Replacements in an antibody Fv modelled against a DUF4258 domain-containing protein from Burkholderiales

Target (residues cited without a prefix): MTHAERSHTKRRLAERYGLEVSSDDLFKMAKALAHGQATLIAKQSRGVDHWLLDYQGLQLRLVFDRQRRSIITALPPLP

Starting Fv (heavy chain H:, light chain L:, each numbered sequentially): VH: QVQLQESGPGLVEPSGTLSLTCAVSGGSIGRSDFLTWVRQTPGTGLEWIGEIAFSGRTRYNPSLKSRVTISVDKSKNQFSLKLSSVIAADTAAYYCARSRISSRGFDYWGQGTLVTVSS VL: DIQMTQSPSSLSASVGDRVSITCRASQNINNYLNWYQQKPGKAPKLLINAASTLGSGVPSRVSGSGSGTDFTLTISSLQSEDFATYYCQQYKGGRFTFGQGTKVEIK

In silico complex, binder last:
């Protein structure tokens, strides 16, 4: 993940989930996504997909670029 | 050094509202914190009531969800529990506790307070 | 809901004994499992987070193992201060559940 992607994803997690996470948390999330340890919600174009990740008992909707193994953003939680 | 302390009435009438406050001292409620209520009845184990994140986002035990409200007052460094329409089965020791996103273990607990539902 | 079943419900042991308590989840919880110790009149104390990570100030004779559905808390050499009730607790998914507890009594 780039510095900009980390900052953006942290901000979205704070705004949409009320969560303050560290860069180490984001690294762990990305590692889990790269190893397929999450549920695919929707495929998007160019290997950027929507995933549901159980992180520390929290259900996070994340946009993940499989080619760069990078989290792009966090989507709003399911209703 | 974080310390949690429950307070509130120890006796509540049936059909009334149980209302407790947990004060946080030795530190402040942080953006990574989850603040939790757990209860324990005589002869049963521990039961999770629900939690609140720093943002105010809540999750509740579905068996209690219709009757429970957890809230946070960041300026007072406090969070609270309200349980409505109480019955005898709600008699329990009530604990507040803290966890963090990096570790979901409850690493700090209040000393607990007994609440009795009786007329 | 994910049900947590502890075994045994109680046990008696002598100082110096190795004791083990098991916890079984009704479905896979990865390593999202905590262990707590509770002494009479006290709040629970976190012993183990994430199946195997020792909590702060927890003596090294206490250990946790397992993943998926089967988990074990082990005390390698029981001390008099280990008389207590022990609880497992899962935190996978949307809600937490506790095991029913295991009472450890010193002979």
């Amino acid at each position: 993940m780039t510095h900009a992607e980390r900052s953006h994803t942290k901000r979205r997690l704070a705004e949409r989930y009320g969560l303050e996470v560290s860069s180490d948390d984001l690294f762990k999330m990305a590692k889990a996504l790269a190893h397929g340890q999450a549920t695919l919600i929707a495929k998007q174009s160019r290997g950027v997909d929507h995933w549901l990740l159980d992180y520390q008992g929290l259900q996070l909707r994340l946009v993940f670029d499989r080619q760069r193994r990078s989290i792009i953003t966090a989507l709003p939680p399911l209703p | 050094q974080v310390q949690l302390q429950e307070s509130g009435p120890g006796l509540v009438e049936p059909s009334g509202t149980l209302s407790l406050t947990c004060a946080v001292s030795g530190g402040s409620i942080g953006r990574s914190d989850f603040l939790t209520w757990v209860r324990q009845t005589p002869g049963t184990g521990l039961e999770w009531i629900g939690e609140i994140a720093f943002s105010g986002r809540t999750r509740y035990n579905p068996s209690l969800k219709s009757r429970v409200t957890i809230s946070v007052d960041k300026s007072k460094n406090q969070f609270s529990l309200k349980l409505s329409s109480v019955i005898a089965a709600d008699t329990a020791a009530y604990y507040c506790a803290r966890s963090r996103i990096s570790s979901r273990g409850f690493d700090y607990w209040g000393q607990g307070t007994l609440v009795t539902v009786s007329s | 809901d994910i049900q947590m079943t502890q075994s045994p419900s109680s046990l008696s042991a002598s100082v110096g004994d190795r004791v083990s308590i098991t916890c079984r989840a009704s479905q896979n919880i990865n390593n999202y499992l905590n262990w707590y110790q509770q002494k009479p009149g006290k709040a629970p104390k976190l012993l183990i987070n994430a199946a195997s990570t020792l909590g702060s100030g927890v003596p090294s004779r206490v250990s946790g193992s397992g993943s998926g559905t089967d988990f074990t808390l082990t005390i390698s050499s029981l001390q008099s201060e280990d008389f207590a009730t022990y609880y497992c607790q899962q935190y996978k998914g949307g809600r937490f559940t506790f095991g029913q507890g295991t009472k450890v009594e010193i002979k």

All structures and effects described here are computed predictions, and none rests on measurement.

1. The first candidate is H:R59M + H:I101L. H:R59 in CDR-H2 hydrogen-bonds to the G57 backbone and lies against L58, while H:I101 in CDR-H3 packs against Y55 and L58. The pair scores above the starting design and becomes the parent. H:M59 makes no lasting contact, H:L101 trades L58 for V21, and H:S55 gains a hydrogen bond to the G18 backbone. Leucine may fit this hydrophobic patch better, though the two effects cannot be separated.

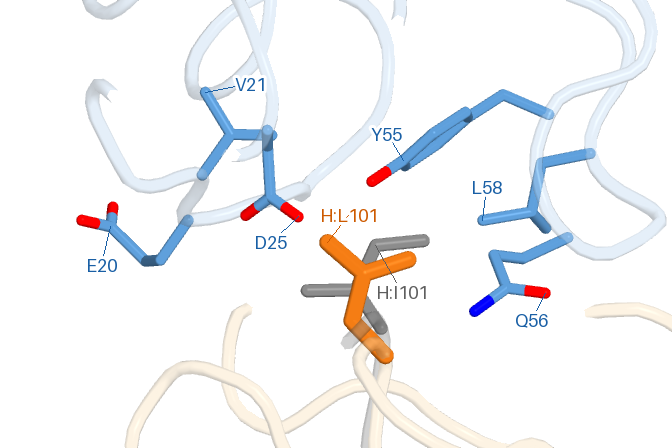
H:I101L near V21, Y55 and L58, with the old side chain gray, the new one orange and target residues blue. These views use one predicted model apiece and draw its polar contacts as dashes; the text follows the consensus of the predictions, so the two can differ.

2. L:Y32L + L:Y91T replaces two tyrosines. L:Y32 in CDR-L1 hydrogen-bonds to the D54 and Q56 backbones and covers D54, Q56 and G57; L:Y91 in CDR-L3 rests on Q56. Predicted affinity decreases sharply, and the parent stays. No reliable pose emerges, plausibly because smaller side chains cannot enclose Q56 as the rings do.

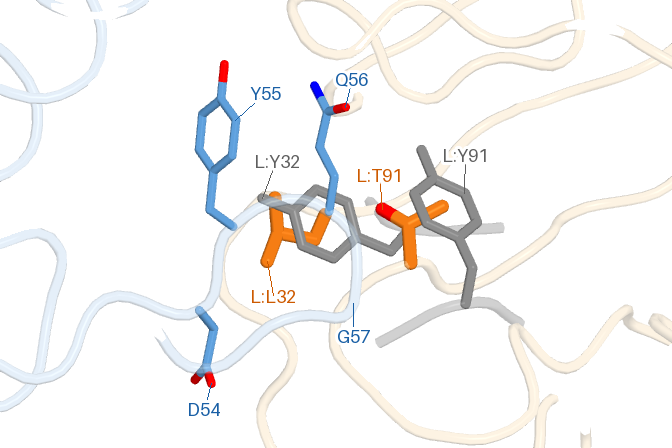
L:Y32L + L:Y91T beside D54, Q56 and G57.

3. In H:S102F + L:Y91L, the CDR-H3 serine bonds to Q56 through its backbone, and the tyrosine packs on the same residue. The candidate scores far below the parent. Its placement is uncertain; phenylalanine could keep the backbone bond but may crowd the loop, while leucine lacks the flat face of a ring.

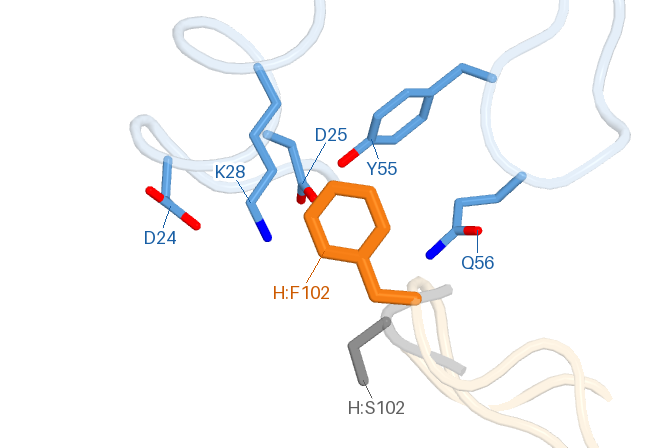
H:S102F on the parent's pose, near D25, Y55 and Q56.

4. H:F34I + H:R104T alters a CDR-H1 contact with L19 and a CDR-H3 arginine that lies along Q56 and hydrogen-bonds to its backbone. The pair is predicted to diminish binding greatly. No dependable complex results, and both shorter side chains may fall short of their partners.

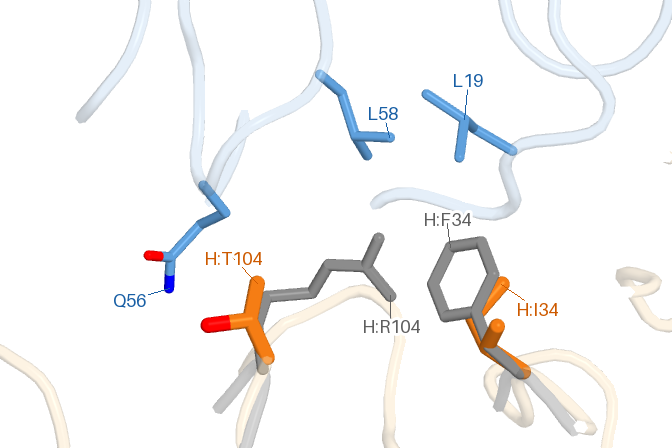
H:F34I + H:R104T on the parent's pose, with L19, Q56 and L58.

5. Next is H:S55D + L:Y91F. H:S55 in CDR-H2 touches G18 and bonds to its backbone, and L:Y91 contacts Q56. This candidate is predicted to bind much more weakly. The model settles on no clear pose. Aspartate cannot donate a side-chain hydrogen bond to a carbonyl, a possible cause, although the lost tyrosine hydroxyl may also matter.

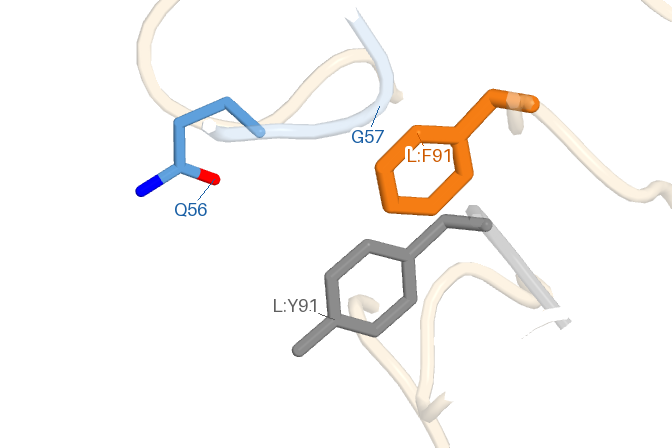
L:Y91F beside Q56 and G57.

6. H:A53F + H:S55N + L:N31S changes a CDR-H2 alanine that only grazes G18, the serine bonded to G18, and a CDR-L1 residue with no stable contact. Predicted affinity increases greatly, and this becomes the parent. H:F53 spans G18, L19 and L58, and H:N55 bonds to the E15 backbone while still touching G18. L:S31 remains free. H:L101 adds packing with Q56 and H:R104 with L58, while H:S32 loses its bond to the E20 backbone. The ring probably fills a hydrophobic gap, with the longer amide reaching the helix end, but neither is tested alone.

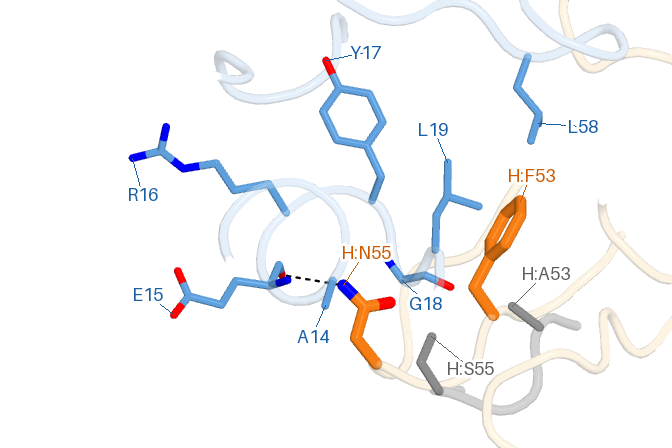
H:A53F + H:S55N near E15, G18, L19 and L58.

7. H:F53P + L:Y91F replaces the ring over G18, L19 and L58 and the tyrosine against Q56. It scores below the parent. L:F91 still packs on Q56, but H:P53 has no persistent contact. H:L101 gains a backbone bond to Q56, while the H:R31–E20 salt bridge, the H:N55–E15 bond and the H:R57–Y17 contact disappear. The pattern suggests that H:F53 helps seat neighbouring residues.

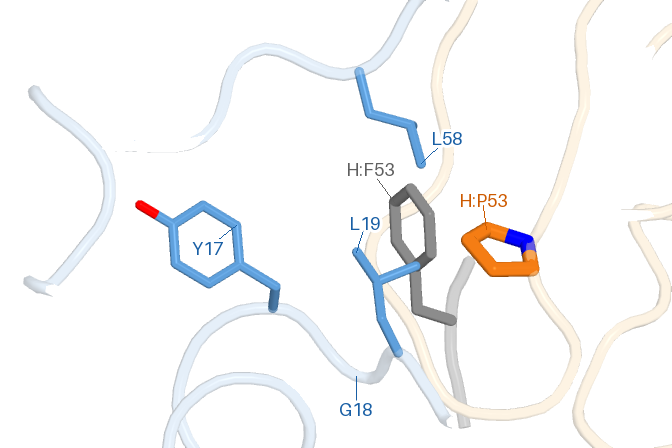
H:F53P beside G18, L19 and L58.

8. In H:L101V + L:G93D, the leucine contacts Y55 and Q56, and the CDR-L3 glycine makes backbone hydrogen bonds with D54 and G57. The result is a large decrease in predicted affinity. With no trustworthy pose, the cause is open: valine may be too short, and aspartate may repel D54.

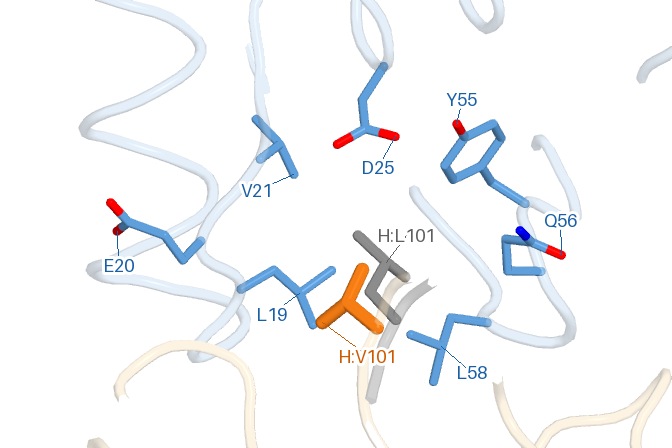
H:L101V on the parent's pose, near V21, Y55 and Q56.

9. H:F53I + L:G93E again changes the ring on G18, L19 and L58 and the glycine bonded to D54 and G57. It scores far below the parent. H:I53 reaches only G18, and L:E93 keeps the D54 bond but not the G57 bond. Although H:L101 gains a backbone bond to Q56, the H:R31–E20, H:N55–E15 and H:R104–L58 interactions are lost. Hydrophobicity without the ring's reach seems insufficient, and the acid near D54 may add a penalty.

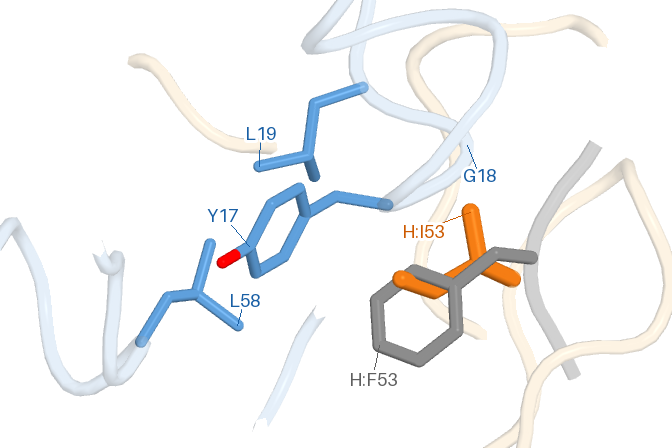
H:F53I with G18, L19 and L58.

10. H:F54E + L:Y32F involves a CDR-H2 residue in marginal contact with G18 and the tyrosine covering D54, Q56 and G57. Binding is predicted to be much weaker, and the pose is unresolved. The parent's contacts do not readily explain this, although the new charge or the missing hydroxyl could contribute.

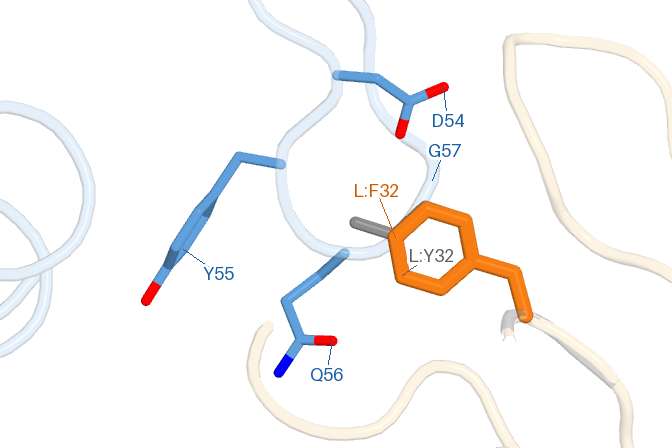
L:Y32F on the parent's pose, beside D54, Q56 and G57.

11. In H:R31K + H:N55I, the CDR-H1 arginine packs on E20 and forms a salt bridge with it, while the asparagine touches G18 and bonds to the E15 backbone. Predicted affinity decreases. The new residues still touch E20 and G18, respectively, but both polar links are gone. H:F53 loses G18 and H:R104 loses L58, while H:L101 gains a backbone bond to Q56. Packing alone apparently does not make up for the polar links.

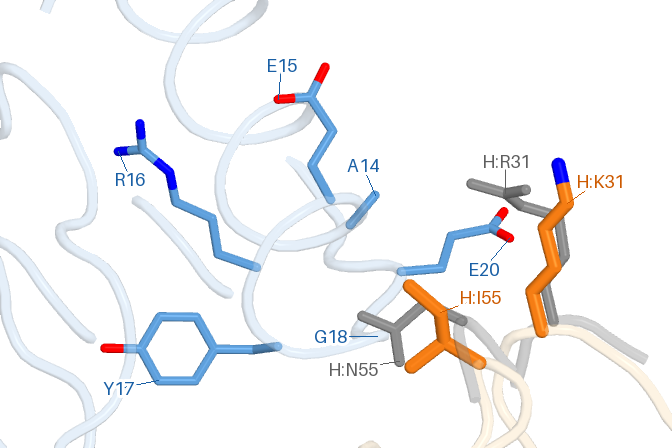
H:R31K + H:N55I near E15, G18 and E20.

12. H:F53D + H:N55L + L:Y32H changes the contacts with G18, L19 and L58, the bond to E15, and the ring covering D54, Q56 and G57. The candidate scores far below the parent and has no reliable pose. A charge against leucines and the loss of a hydrogen-bond donor are likely costs, and the smaller histidine may be another.

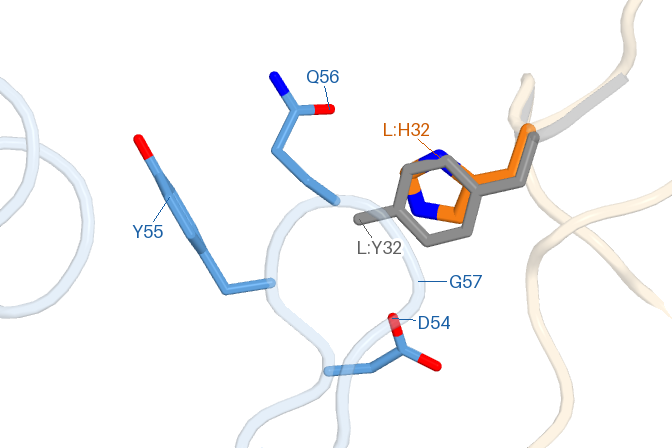
L:Y32H on the parent's pose, with D54, Q56 and G57.

13. H:R57Y + L:G93E pairs a CDR-H2 arginine lying against Y17 and P77 with the glycine bonded to D54 and G57. The combination is predicted to diminish binding severely. No clear arrangement is found; a rigid ring may fit poorly where a flexible chain lay, and an acid is again introduced near D54.

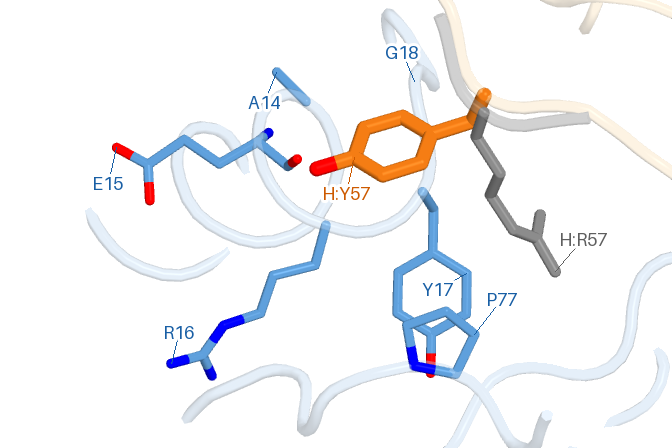
H:R57Y on the parent's pose, near Y17 and P77.

14. H:R57Y + L:G94S changes the same contact with Y17 and P77, along with a CDR-L3 glycine whose backbone bonds to that of G57. Predicted affinity decreases steeply, again without a dependable pose. H:R57Y is common to this candidate and the last, which makes it suspect, but serine could also disturb a turn that needs glycine.

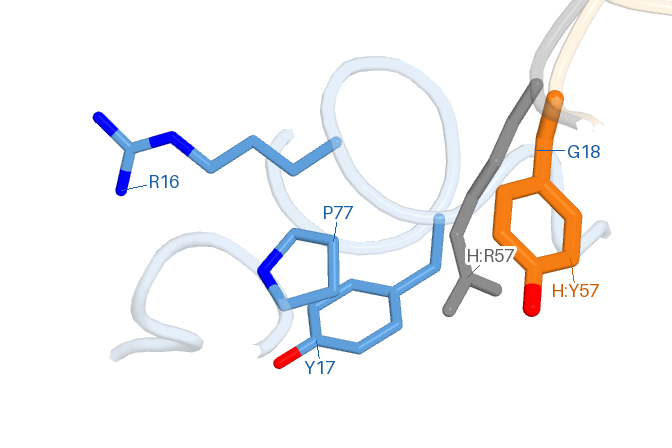
H:R57Y on the parent's pose, beside Y17, G18 and P77.

15. H:G30S + L:G93R replaces a CDR-H1 glycine with no lasting contact and the glycine bonded to D54 and G57. The candidate is predicted to bind more tightly and becomes the parent. H:S30 stays free, while L:R93 keeps the D54 bond, gives up the G57 bond and packs on Q59. L:K92 now packs on D54, H:L101 gains a backbone bond to Q56, and H:R31 loses its packing on E20 but keeps the salt bridge. Position 93 evidently has room for a side chain, and positive charge may suit the vicinity of D54, though H:G30S could contribute indirectly.

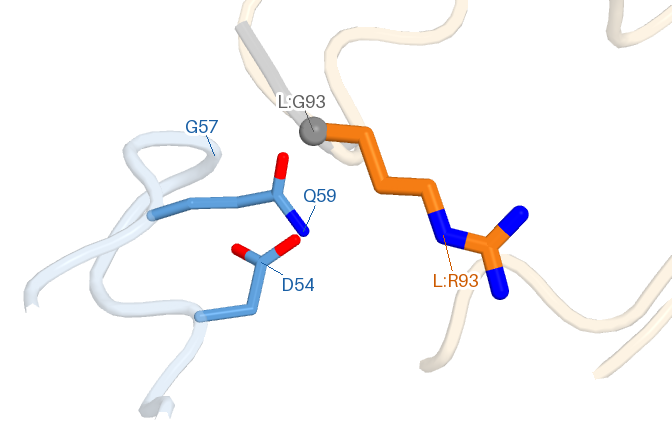
L:G93R with D54, G57 and Q59.

16. H:F53V + L:Y91H replaces the rings against G18, L19 and L58 and against Q56. It scores far below the parent. H:V53 touches only G18, and the H:R31–E20, H:N55–E15 and H:R104–L58 interactions vanish. The light chain gains contacts: L:H91 bonds to Q56 and G57, L:K92 and L:F96 engage G57, and L:R93 forms a salt bridge with D54. These apparently cannot offset the heavy-chain losses, which resemble those in candidate 9.

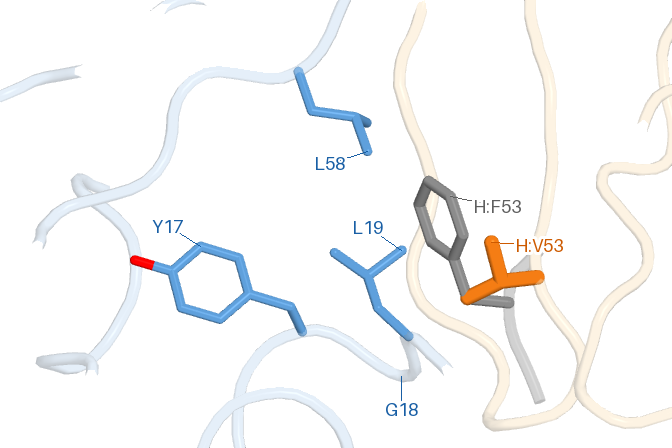
H:F53V near G18, L19 and L58.

The best design is candidate 15, which has a confidently modelled interface and scores far above the start. It carries H:G30S + H:A53F + H:S55N + H:R59M + H:I101L + L:N31S + L:G93R.

Final Fv: VH: QVQLQESGPGLVEPSGTLSLTCAVSGGSISRSDFLTWVRQTPGTGLEWIGEIFFNGRTMYNPSLKSRVTISVDKSKNQFSLKLSSVIAADTAAYYCARSRLSSRGFDYWGQGTLVTVSS VL: DIQMTQSPSSLSASVGDRVSITCRASQNINSYLNWYQQKPGKAPKLLINAASTLGSGVPSRVSGSGSGTDFTLTISSLQSEDFATYYCQQYKRGRFTFGQGTKVEIK

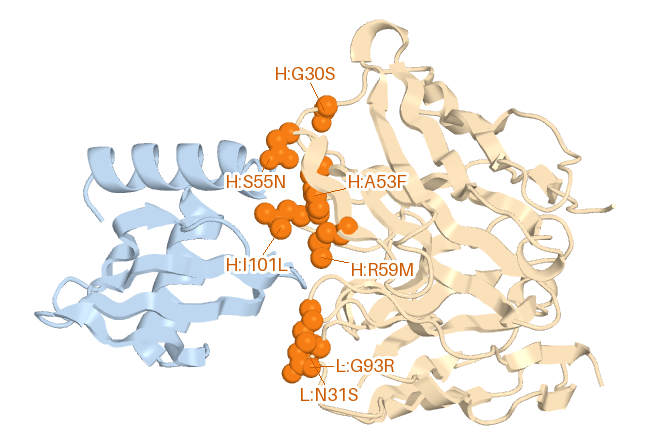
The final complex, with the target pale blue, the binder pale orange and side chains that differ from the start as orange spheres.

The predictions favor a binder that holds both the E15–V21 and D54–Q59 segments. Between them, L19 and L58 suit aromatic side chains at H:34 and H:53. Around these, the preferred residues are a hydrogen-bonding amide at H:55 for the E15 backbone, arginine at H:31 for E20, arginine at H:57 against Y17 and P77, and leucine at H:101 against V21, Y55 and Q56.

Q56 is the centre of the other segment, favoring enclosure by tyrosines at L:32 and L:91 and arginine at H:104, with backbone bonds from H:L101 and H:S102. In CDR-L3, the predictions favor lysine and arginine at L:92 and L:93 near D54, and glycine at L:94 against G57.

They disfavor smaller residues at H:53, acids in CDR-H2 or at L:93, aliphatic residues at H:55, bulk at H:102, and shortening the side chains around Q56. Because every candidate combines replacements, these preferences for individual positions remain inferences.